Substitutions in a nanobody modelled against a Parcubacteria antitoxin domain protein

The target is an antitoxin Xre/MbcA/ParS-like toxin-binding domain-containing protein from an unclassified Parcubacteria group.

Target sequence: MCEIEGGPPRSPEQVEFLTRITNCLSGTYNSKGILEWFFRAREELKGKSPADILFANSDWKPENPEPQLILQLAQSLCGPGDST

Starting nanobody, numbered sequentially along the chain: EVQLLESGGGLVQAGDSLRLSCAASGRVVILYPMGWFRQAPGKEREFVAAINPLGDSTYYADSVKGRFTISRDNAKNTVYLQMNSLKPEDTAIYYCAANTSYFGRLSARPEKYDYWGQGTQVTVSS

Co-folded model of the target and the binder:
């Protein structure tokens, strides 16, 4: 669990992005599995977890490279067509 | 998007127990720390308890330690507050809140919480 001083609330765009990821994961995982997915370290993220990138601070944007890679990892479980 | 709805409040006698529930709309809420706050008439809103997303770390106001227990059931997207050994000074409107600024330790500061329920009244008579 990341222990960083709290920052500003997430923007509506960030909340929507997290919602897209959790919706994709919900097709494969229950609630505990979704949480474990976010905290699991990933070689694709150079040893970081999705939580290290998305929860450590609020200065990221959905279109940034690392958030997009996280979305791609989630979409391997639900397919890219879910957003059409 | 995210809506929080408290329930389970009511009128009880001192020494009784009561369990509050906070139902959340939206699965994204399982990612957030959650808290309970309360506000008595004529007083400022005060922190009661907070719980992390996994449910394995909790933090309590000194006035409720040992009597109240916060828990969550992420399968039901619900947060609970078990209140035992209730006292007249526990009388208040109780609010559930979610903290989407998920970057630190559990917070007792209301300004860190950006989604709030409408509240449920708990009245404890002597």
């Amino acid at each position: 669990m990341c222990e960083i001083e709290g920052g500003p609330p997430r923007s509506p765009e960030q909340v929507e992005f997290l919602t897209r990821i959790t919706n994709c994961l919900s097709g494969t995982y229950n609630s505990k599995g979704i949480l474990e997915w976010f905290f699991r370290a990933r070689e694709e993220l150079k040893g970081k977890s999705p939580a290290d990138i998305l929860f450590a601070n609020s200065d990221w944007k959905p279109e940034n490279p690392e958030p997009q890679l996280i979305l791609q990892l989630a979409q391997s479980l639900c397919g890219p067509g879910d957003s059409t | 998007e995210v809506q929080l709805l408290e329930s389970g409040g009511g009128l009880v006698q001192a020494g009784d127990s009561l369990r509050l529930s906070c139902a959340a709309s939206g699965r994204v809420v399982i990612l957030y720390p959650m808290g309970w706050f309360r506000q008595a008439p004529g007083k400022e809103r005060e922190f009661v308890a907070a719980i992390n997303p996994l449910g394995d770390s909790t933090y309590y106001a000194d006035s409720v330690k040992g009597r109240f227990t916060i828990s969550r059931d992420n399968a039901k997207n619900t947060v609970y507050l078990q209140m035992n050994s209730l006292k007249p000074e526990d009388t208040a409107i109780y609010y559930c809140a979610a903290n989407t600024s998920y970057f630190g330790r559990l917070s007792a500061r209301p300004e860190k919480y950006d989604y709030w329920g409408q509240g449920t009244q708990v009245t404890v008579s002597s």

All structures and outcomes described here are model predictions rather than experimental results.

1. V28F+T100Y places aromatic rings in CDR1 and CDR3 of the starting binder, the initial baseline, which has no reliable position on the target. Following these substitutions, the complex is predicted to be less stable. The candidate also lacks a dependable pose, so contacts cannot explain the difference.

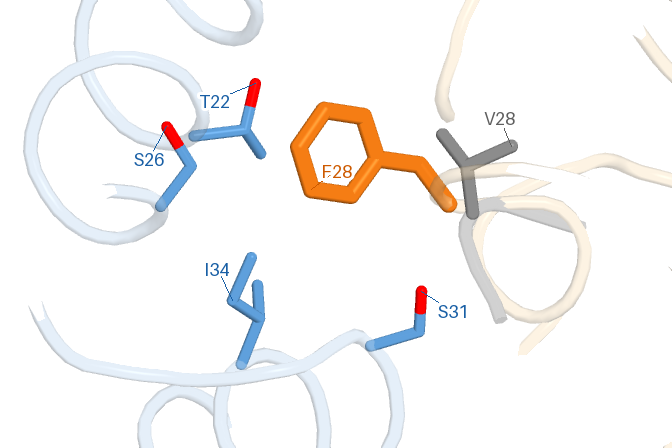
V28F near target Thr22, Ser26, Ser31 and Ile34, with the old binder overlaid on the new pose (old side chain gray, new orange, target blue). Here and below, any dashes link polar atoms that lie close in one sampled model; the description keeps to bonds found in a majority of the models.

2. L54A+S101A shortens a CDR2 side chain and removes a CDR3 hydroxyl, neither with established contacts. Predicted affinity rises, and both substitutions enter the baseline. The binder now docks, with Ala54 grazing target Leu35 and Ala101 lightly meeting the target loop from Gly7 to Arg10. Small side chains may allow a closer approach.

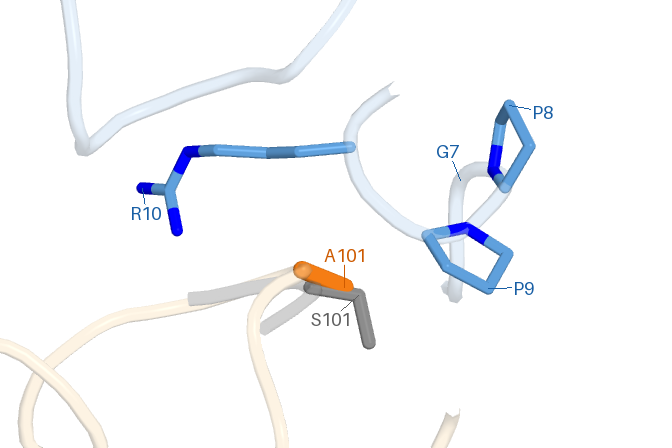
S101A beside target Gly7, Pro8, Pro9 and Arg10.

3. R27K+Y102L+R109Y alters CDR1 Arg27, which hydrogen-bonds to target Ser31, and two CDR3 residues: Tyr102, against target Ile4, and Arg109, without a lasting partner. Predicted target engagement is greatly reduced. No reliable pose remains, perhaps because lysine and leucine cannot reproduce the guanidinium and ring contacts.

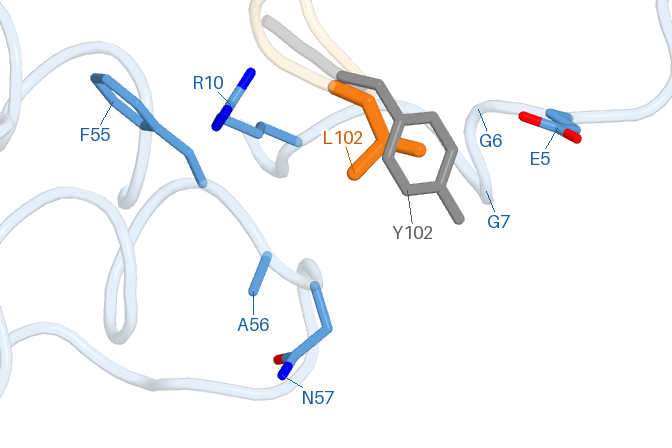
Y102L near target Gly7, Arg10 and Phe55.

4. I30R+A101R+R105M replaces CDR1 Ile30, which rests on target Ser31 and Ile34, Ala101, which skims the Gly7 to Arg10 loop, and CDR3 Arg105, which lies against target Glu3. By the model's reckoning, this candidate binds far more weakly than the baseline. Its placement becomes uncertain, and a charge beside the hydrophobic target Ile34 is one plausible cause.

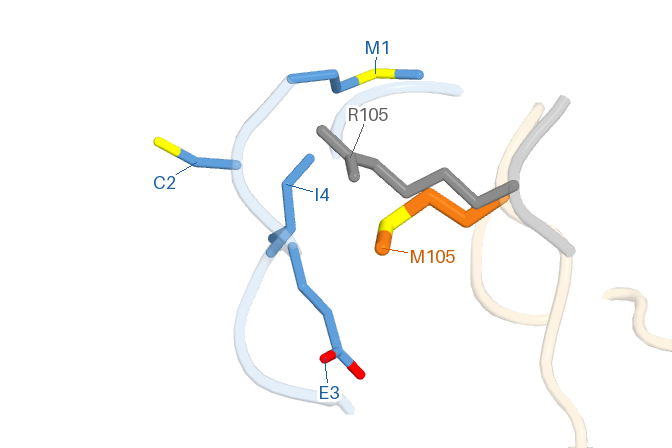
R105M near target Glu3 and Ile4, with the candidate overlaid on the earlier pose.

5. I30M+Y102W+F103V changes Ile30, on target Ser31 and Ile34, Tyr102, on target Ile4, and CDR3 Phe103, on target Phe39 and Phe55. The modelled complex is much less stable and has no settled geometry. Valine probably cannot replace a ring against the target's phenylalanines, although either accompanying substitution could contribute.

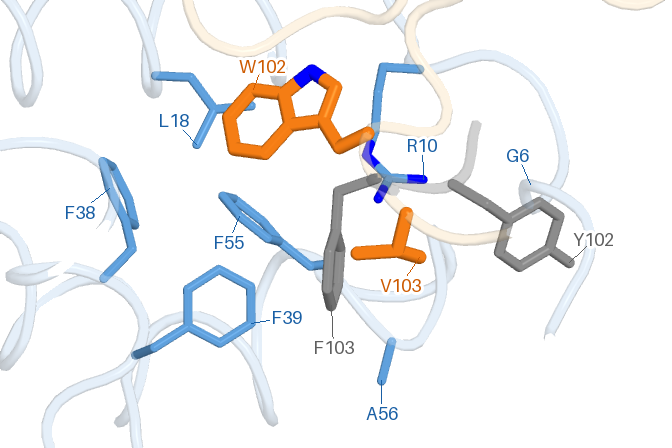
F103V and Y102W near target Arg10, Phe39 and Phe55.

6. Y32F+F103Y+R105G affects CDR1 Tyr32, which brushes target Arg10, Val15 and Leu18, along with Phe103, on target Phe39 and Phe55, and Arg105, on target Glu3. Computed affinity rises, and all three are carried forward. Phe32 settles against target Leu18, Tyr103 meets target Gly7, Ala56 and Asn57, and Gly105 makes no persistent contact, while binder Leu31 leaves target Thr22. Removing the hydroxyl at 32 may suit this nonpolar helix face, but its contribution is not isolated.

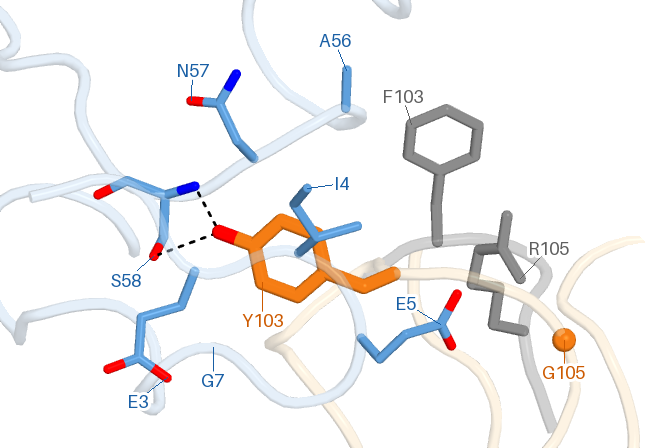
F103Y and R105G near target Glu3, Gly7, Ala56 and Asn57, with the old binder overlaid on the new pose.

7. I30Y+T100D+Y102D replaces Ile30, on target Ser31 and Ile34, Thr100, which packs and hydrogen-bonds with target Arg10, and Tyr102, now on target Phe55. Predicted engagement falls far below the baseline, and the binder no longer docks reliably. Aspartate might seem a partner for the target's arginine, but the cost of burying carboxylates, or added bulk at 30, may outweigh any attraction.

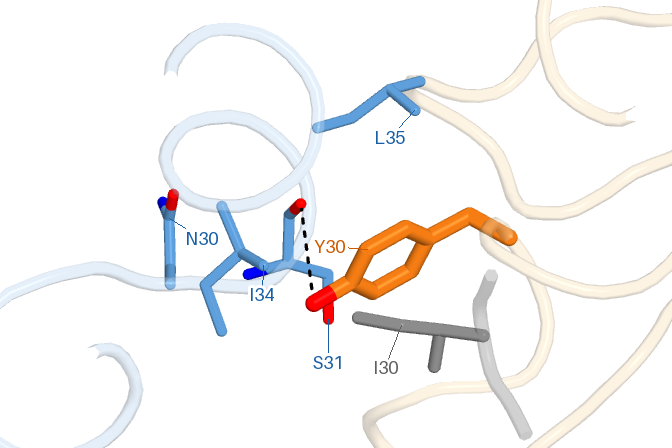
I30Y near target Ser31, Ile34 and Leu35.

8. R27K+F32K+Y103D alters Arg27, hydrogen-bonded to target Ser31, Phe32, on target Leu18, and Tyr103, on target Gly7, Ala56 and Asn57. The model rates this candidate a much weaker binder and finds no consistent pose. Exchanging interface rings for charged groups probably sacrifices nonpolar packing.

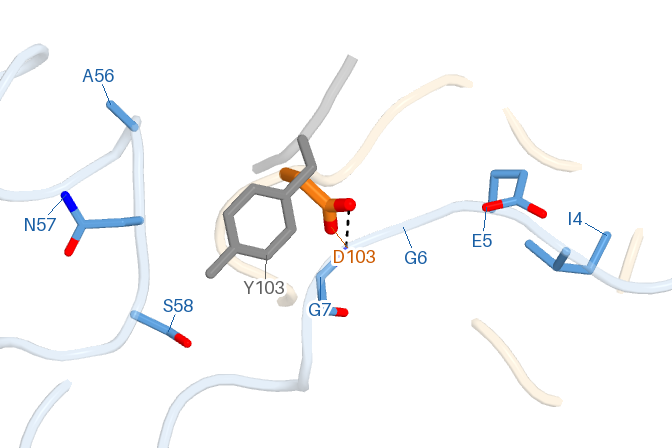
Y103D near target Gly7, Ala56 and Asn57.

9. V28Y+I30F enlarges two CDR1 residues, Val28 on target Leu18 and Thr19, and Ile30 on target Ser31 and Ile34. Following this pair, the predicted complex is far less stable. The docked arrangement is lost, suggesting that these helical surfaces lack room for one or both rings.

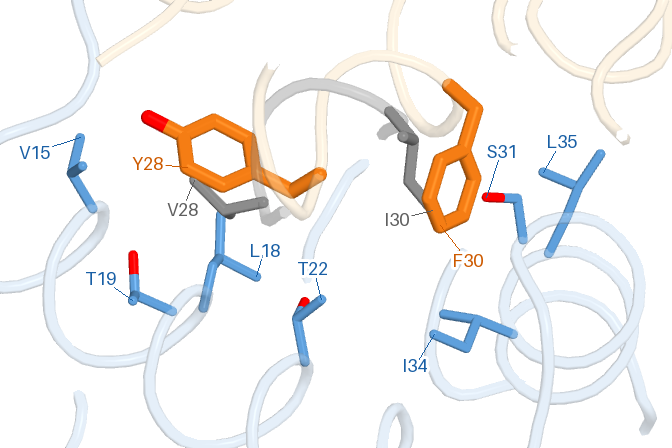
I30F and V28Y near target Leu18, Thr19, Ser31 and Ile34.

10. L31M+A101L+Y103L changes CDR1 Leu31, against target Phe38 and Phe55, Ala101, at the edge of the Gly7 to Arg10 loop, and Tyr103, on target Gly7, Ala56 and Asn57. Modelled affinity falls sharply, and no dependable pose survives. All the replacements are hydrophobic, so shape appears to matter as well as nonpolar character.

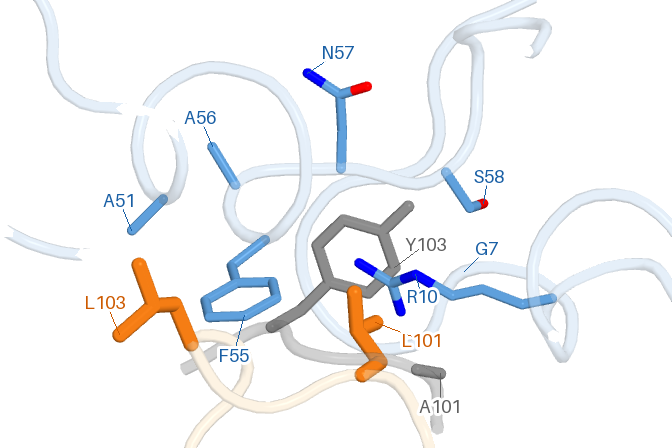
Y103L and A101L near target Gly7, Arg10, Phe55 and Asn57, with the candidate overlaid on the earlier pose.

11. R27G+I30L+A54V replaces Arg27, hydrogen-bonded to target Ser31, Ile30, on target Ser31 and Ile34, and Ala54, just reaching target Leu35. Computed engagement is greatly reduced, with no secure placement. Glycine removes the side-chain hydrogen-bond donor and loosens CDR1, while altered branching at 30 or 54 may disturb a close fit.

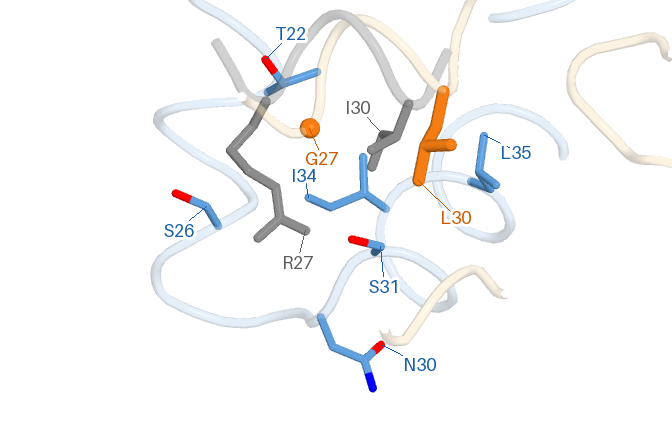
I30L and R27G near target Ser26, Ser31 and Ile34.

12. Y102F+D114G alters two CDR3 residues, Tyr102 on target Phe55 and Asp114 on target Pro9. By the model's reckoning, this candidate is a far stronger binder, and it becomes the baseline. Phe102 has no sustained contact, Gly114 only grazes target Pro9, and binder Phe32 leaves target Leu18. Meanwhile, framework Asn74 gains contact with target Ser31, and binder Thr100 forms a backbone-to-backbone hydrogen bond with target Arg10. The benefit therefore seems indirect, possibly arising from a reseating of CDR3 along the target loop.

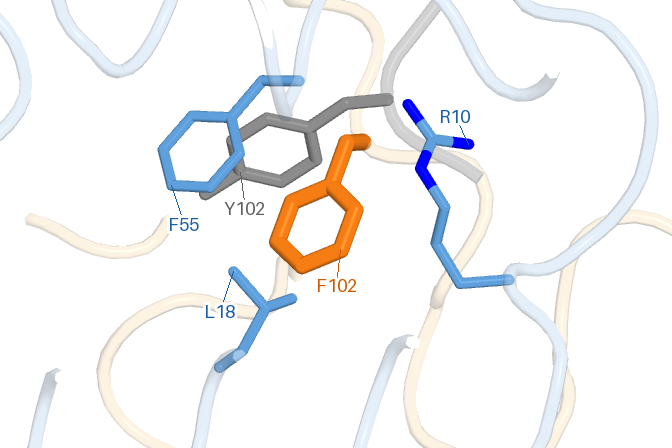
Y102F near target Arg10, Leu18 and Phe55.

13. V28T+T100S+Y115V changes Val28, on target Leu18 and Thr19, Thr100, on target Pro9 and backbone-bonded to Arg10, and CDR3 Tyr115, on target Val15. The complex is predicted to be much less stable. Thr28 keeps its packing and adds a hydrogen bond to target Thr19, and Ser100 preserves the old contacts, but Val115 loses target Val15. The new bond apparently fails to compensate for lost nonpolar surface.

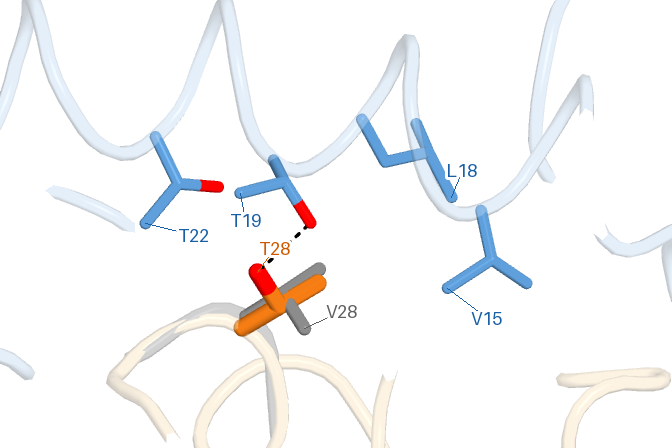
V28T beside target Val15, Leu18, Thr19 and Thr22.

14. T100Y+F102Y replaces Thr100, which lies on target Pro9 and pairs with the Arg10 backbone, and Phe102, which has no regular partner. Expected affinity drops steeply. Tyr100 packs against target Pro9 and Arg10, and Tyr102 against target Arg10 and Phe55. Position 100 still hydrogen-bonds to target Arg10, but no longer backbone to backbone, and binder Ala101 loses its bond to that residue. The added packing may come at the expense of main-chain alignment.

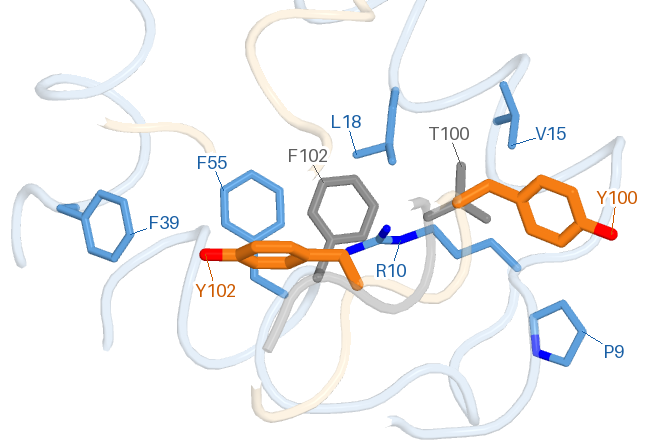
F102Y and T100Y near target Pro9, Arg10 and Phe55.

15. T100Y+G104R again replaces Thr100, with its target Pro9 and Arg10 contacts, this time alongside CDR3 Gly104, which has no stable contact. Predicted engagement is far below the baseline. Tyr100 retains a hydrogen bond to target Arg10 but lacks the backbone pairing and Pro9 packing, Arg104 finds no partner, and binder Tyr115 leaves target Val15. Together with candidate 14, this suggests that a ring at 100 displaces CDR3.

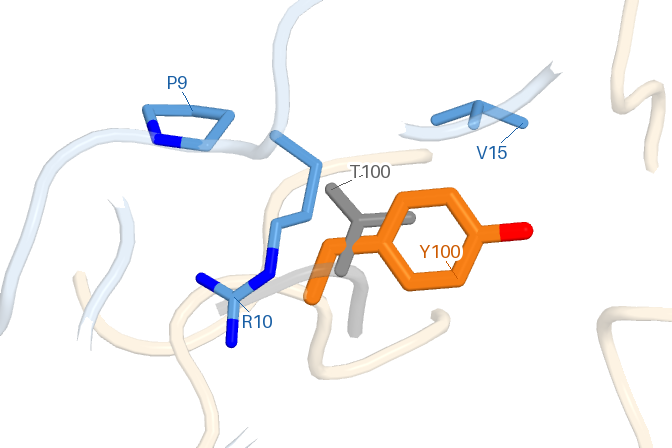
T100Y beside target Pro9, Arg10 and Val15.

16. Y59D+A101S+Y115W alters CDR2 Tyr59, without a lasting contact, Ala101, which packs on target Pro9 and bonds through its backbone to Arg10, and Tyr115, on target Val15. The model expects much weaker binding. Ser101 keeps the hydrogen bond but loses target Pro9, Trp115 stays on target Val15, Asp59 remains unengaged, and binder Asn74 gains a backbone hydrogen bond to target Ser31. A methyl may suit the proline better than a hydroxyl does, consistent with candidate 2, though these modest shifts hardly explain so large a decline.

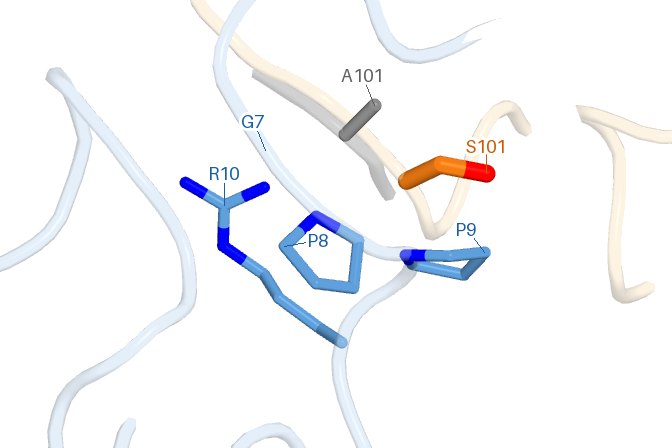
A101S beside target Gly7, Pro8, Pro9 and Arg10.

17. L31Y+K112R changes Leu31, on target Phe38 and Phe55, and CDR3 Lys112, which hydrogen-bonds to the backbone of target Gly7. Following these substitutions, the computed complex is far less stable and has no reliable pose. Tyrosine may crowd the target's phenylalanines, or arginine may disturb the loop contact despite conserving charge.

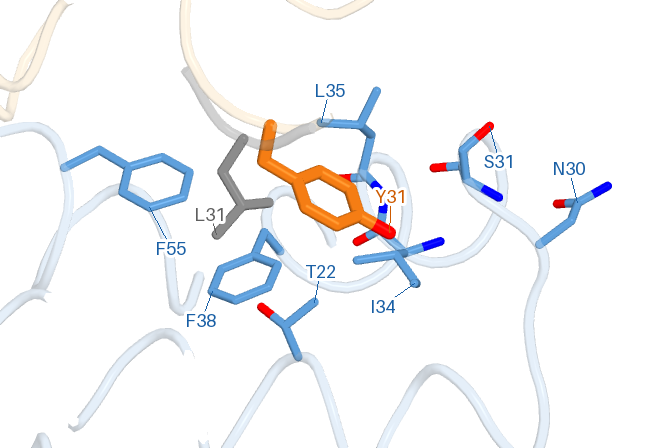
L31Y near target Ile34, Phe38 and Phe55, with the candidate overlaid on the earlier pose.

18. A101R+K112Q replaces Ala101, on target Pro9 and Arg10, and Lys112, bonded to the target Gly7 backbone. Predicted affinity falls. Arg101 takes over the Gly7 hydrogen bond and lies against target Gly7 and Pro8, while Gln112 only brushes target Glu5. This exchange of donors may limit the decline, but the former contacts of position 101 are gone.

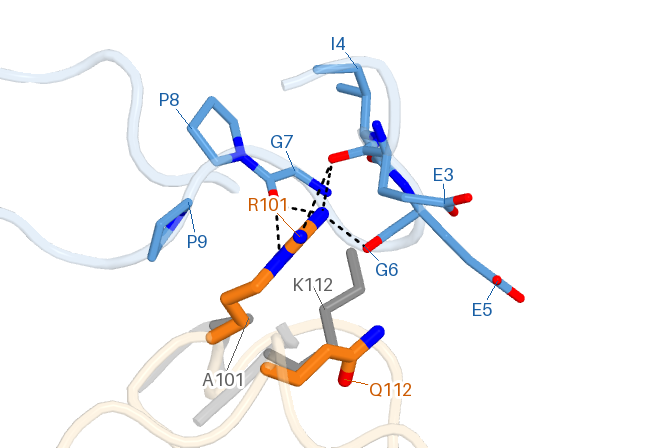
A101R and K112Q near target Glu5, Gly7, Pro8 and Pro9.

19. I30R+F102Y changes Ile30, on target Ser31 and Ile34, and Phe102, which makes no enduring contact. Modelled engagement is greatly reduced, and the binder has no dependable placement. Because Tyr102 permits docking in candidate 14 and in earlier baselines, Arg30 is the likelier cause of the lost pose.

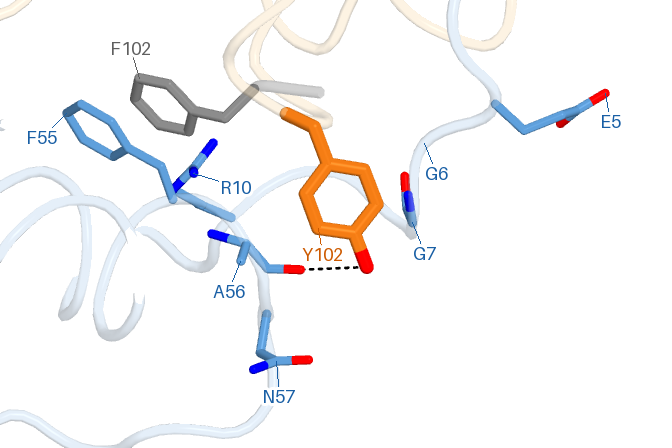
F102Y near target Gly7, Arg10 and Phe55.

The best design overall is candidate 12, which carries Y32F+L54A+S101A+Y102F+F103Y+R105G+D114G. It has a confidently modelled interface and is predicted to bind far better than the starting nanobody.

Final sequence: EVQLLESGGGLVQAGDSLRLSCAASGRVVILFPMGWFRQAPGKEREFVAAINPAGDSTYYADSVKGRFTISRDNAKNTVYLQMNSLKPEDTAIYYCAANTAFYGGLSARPEKYGYWGQGTQVTVSS

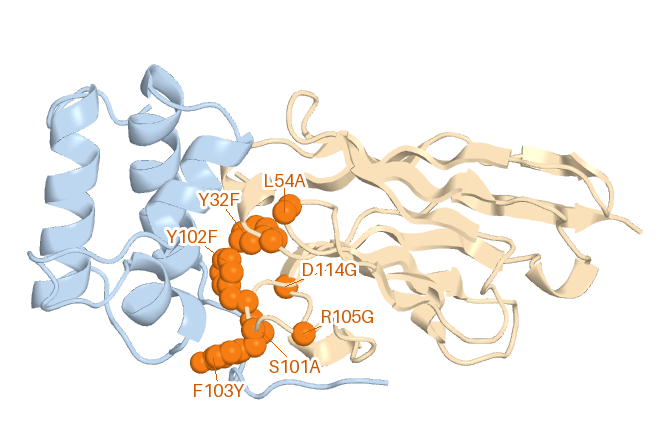
The whole final complex, with the target pale blue, the binder pale orange and side chains that differ from the start as orange spheres.

The predictions favor closely fitting nonpolar side chains against the target's helices. In CDR1, Val28 covers target Leu18 and Thr19, Ile30 covers Ser31 and Ile34, Leu31 meets Phe38 and Phe55, and Phe32 meets Val15. Binder Pro53 and Asn74 extend the interface to target Leu35 and Ser31, while the CDR3 rings Tyr103 and Tyr115 rest on target Phe55 and Val15.

Along the target's Gly7 to Arg10 loop, the predictions favor compact residues. Binder Thr100 and Ala101 lie on target Pro9 and hydrogen-bond to Arg10 through their backbones, and Lys112 supplies a donor to the target Gly7 backbone. Binder Phe102 and Gly114 are favored as a pair, apparently for indirect reasons.

The predictions disfavor bulk at binder positions 100 and 101, charges in place of packed nonpolar residues, and loss of the rings at 103 and 115. Every candidate that replaces Ile30 or Leu31 loses its pose, even with a conservative replacement. Because substitutions always come in groups, these preferences remain inferences about individual positions.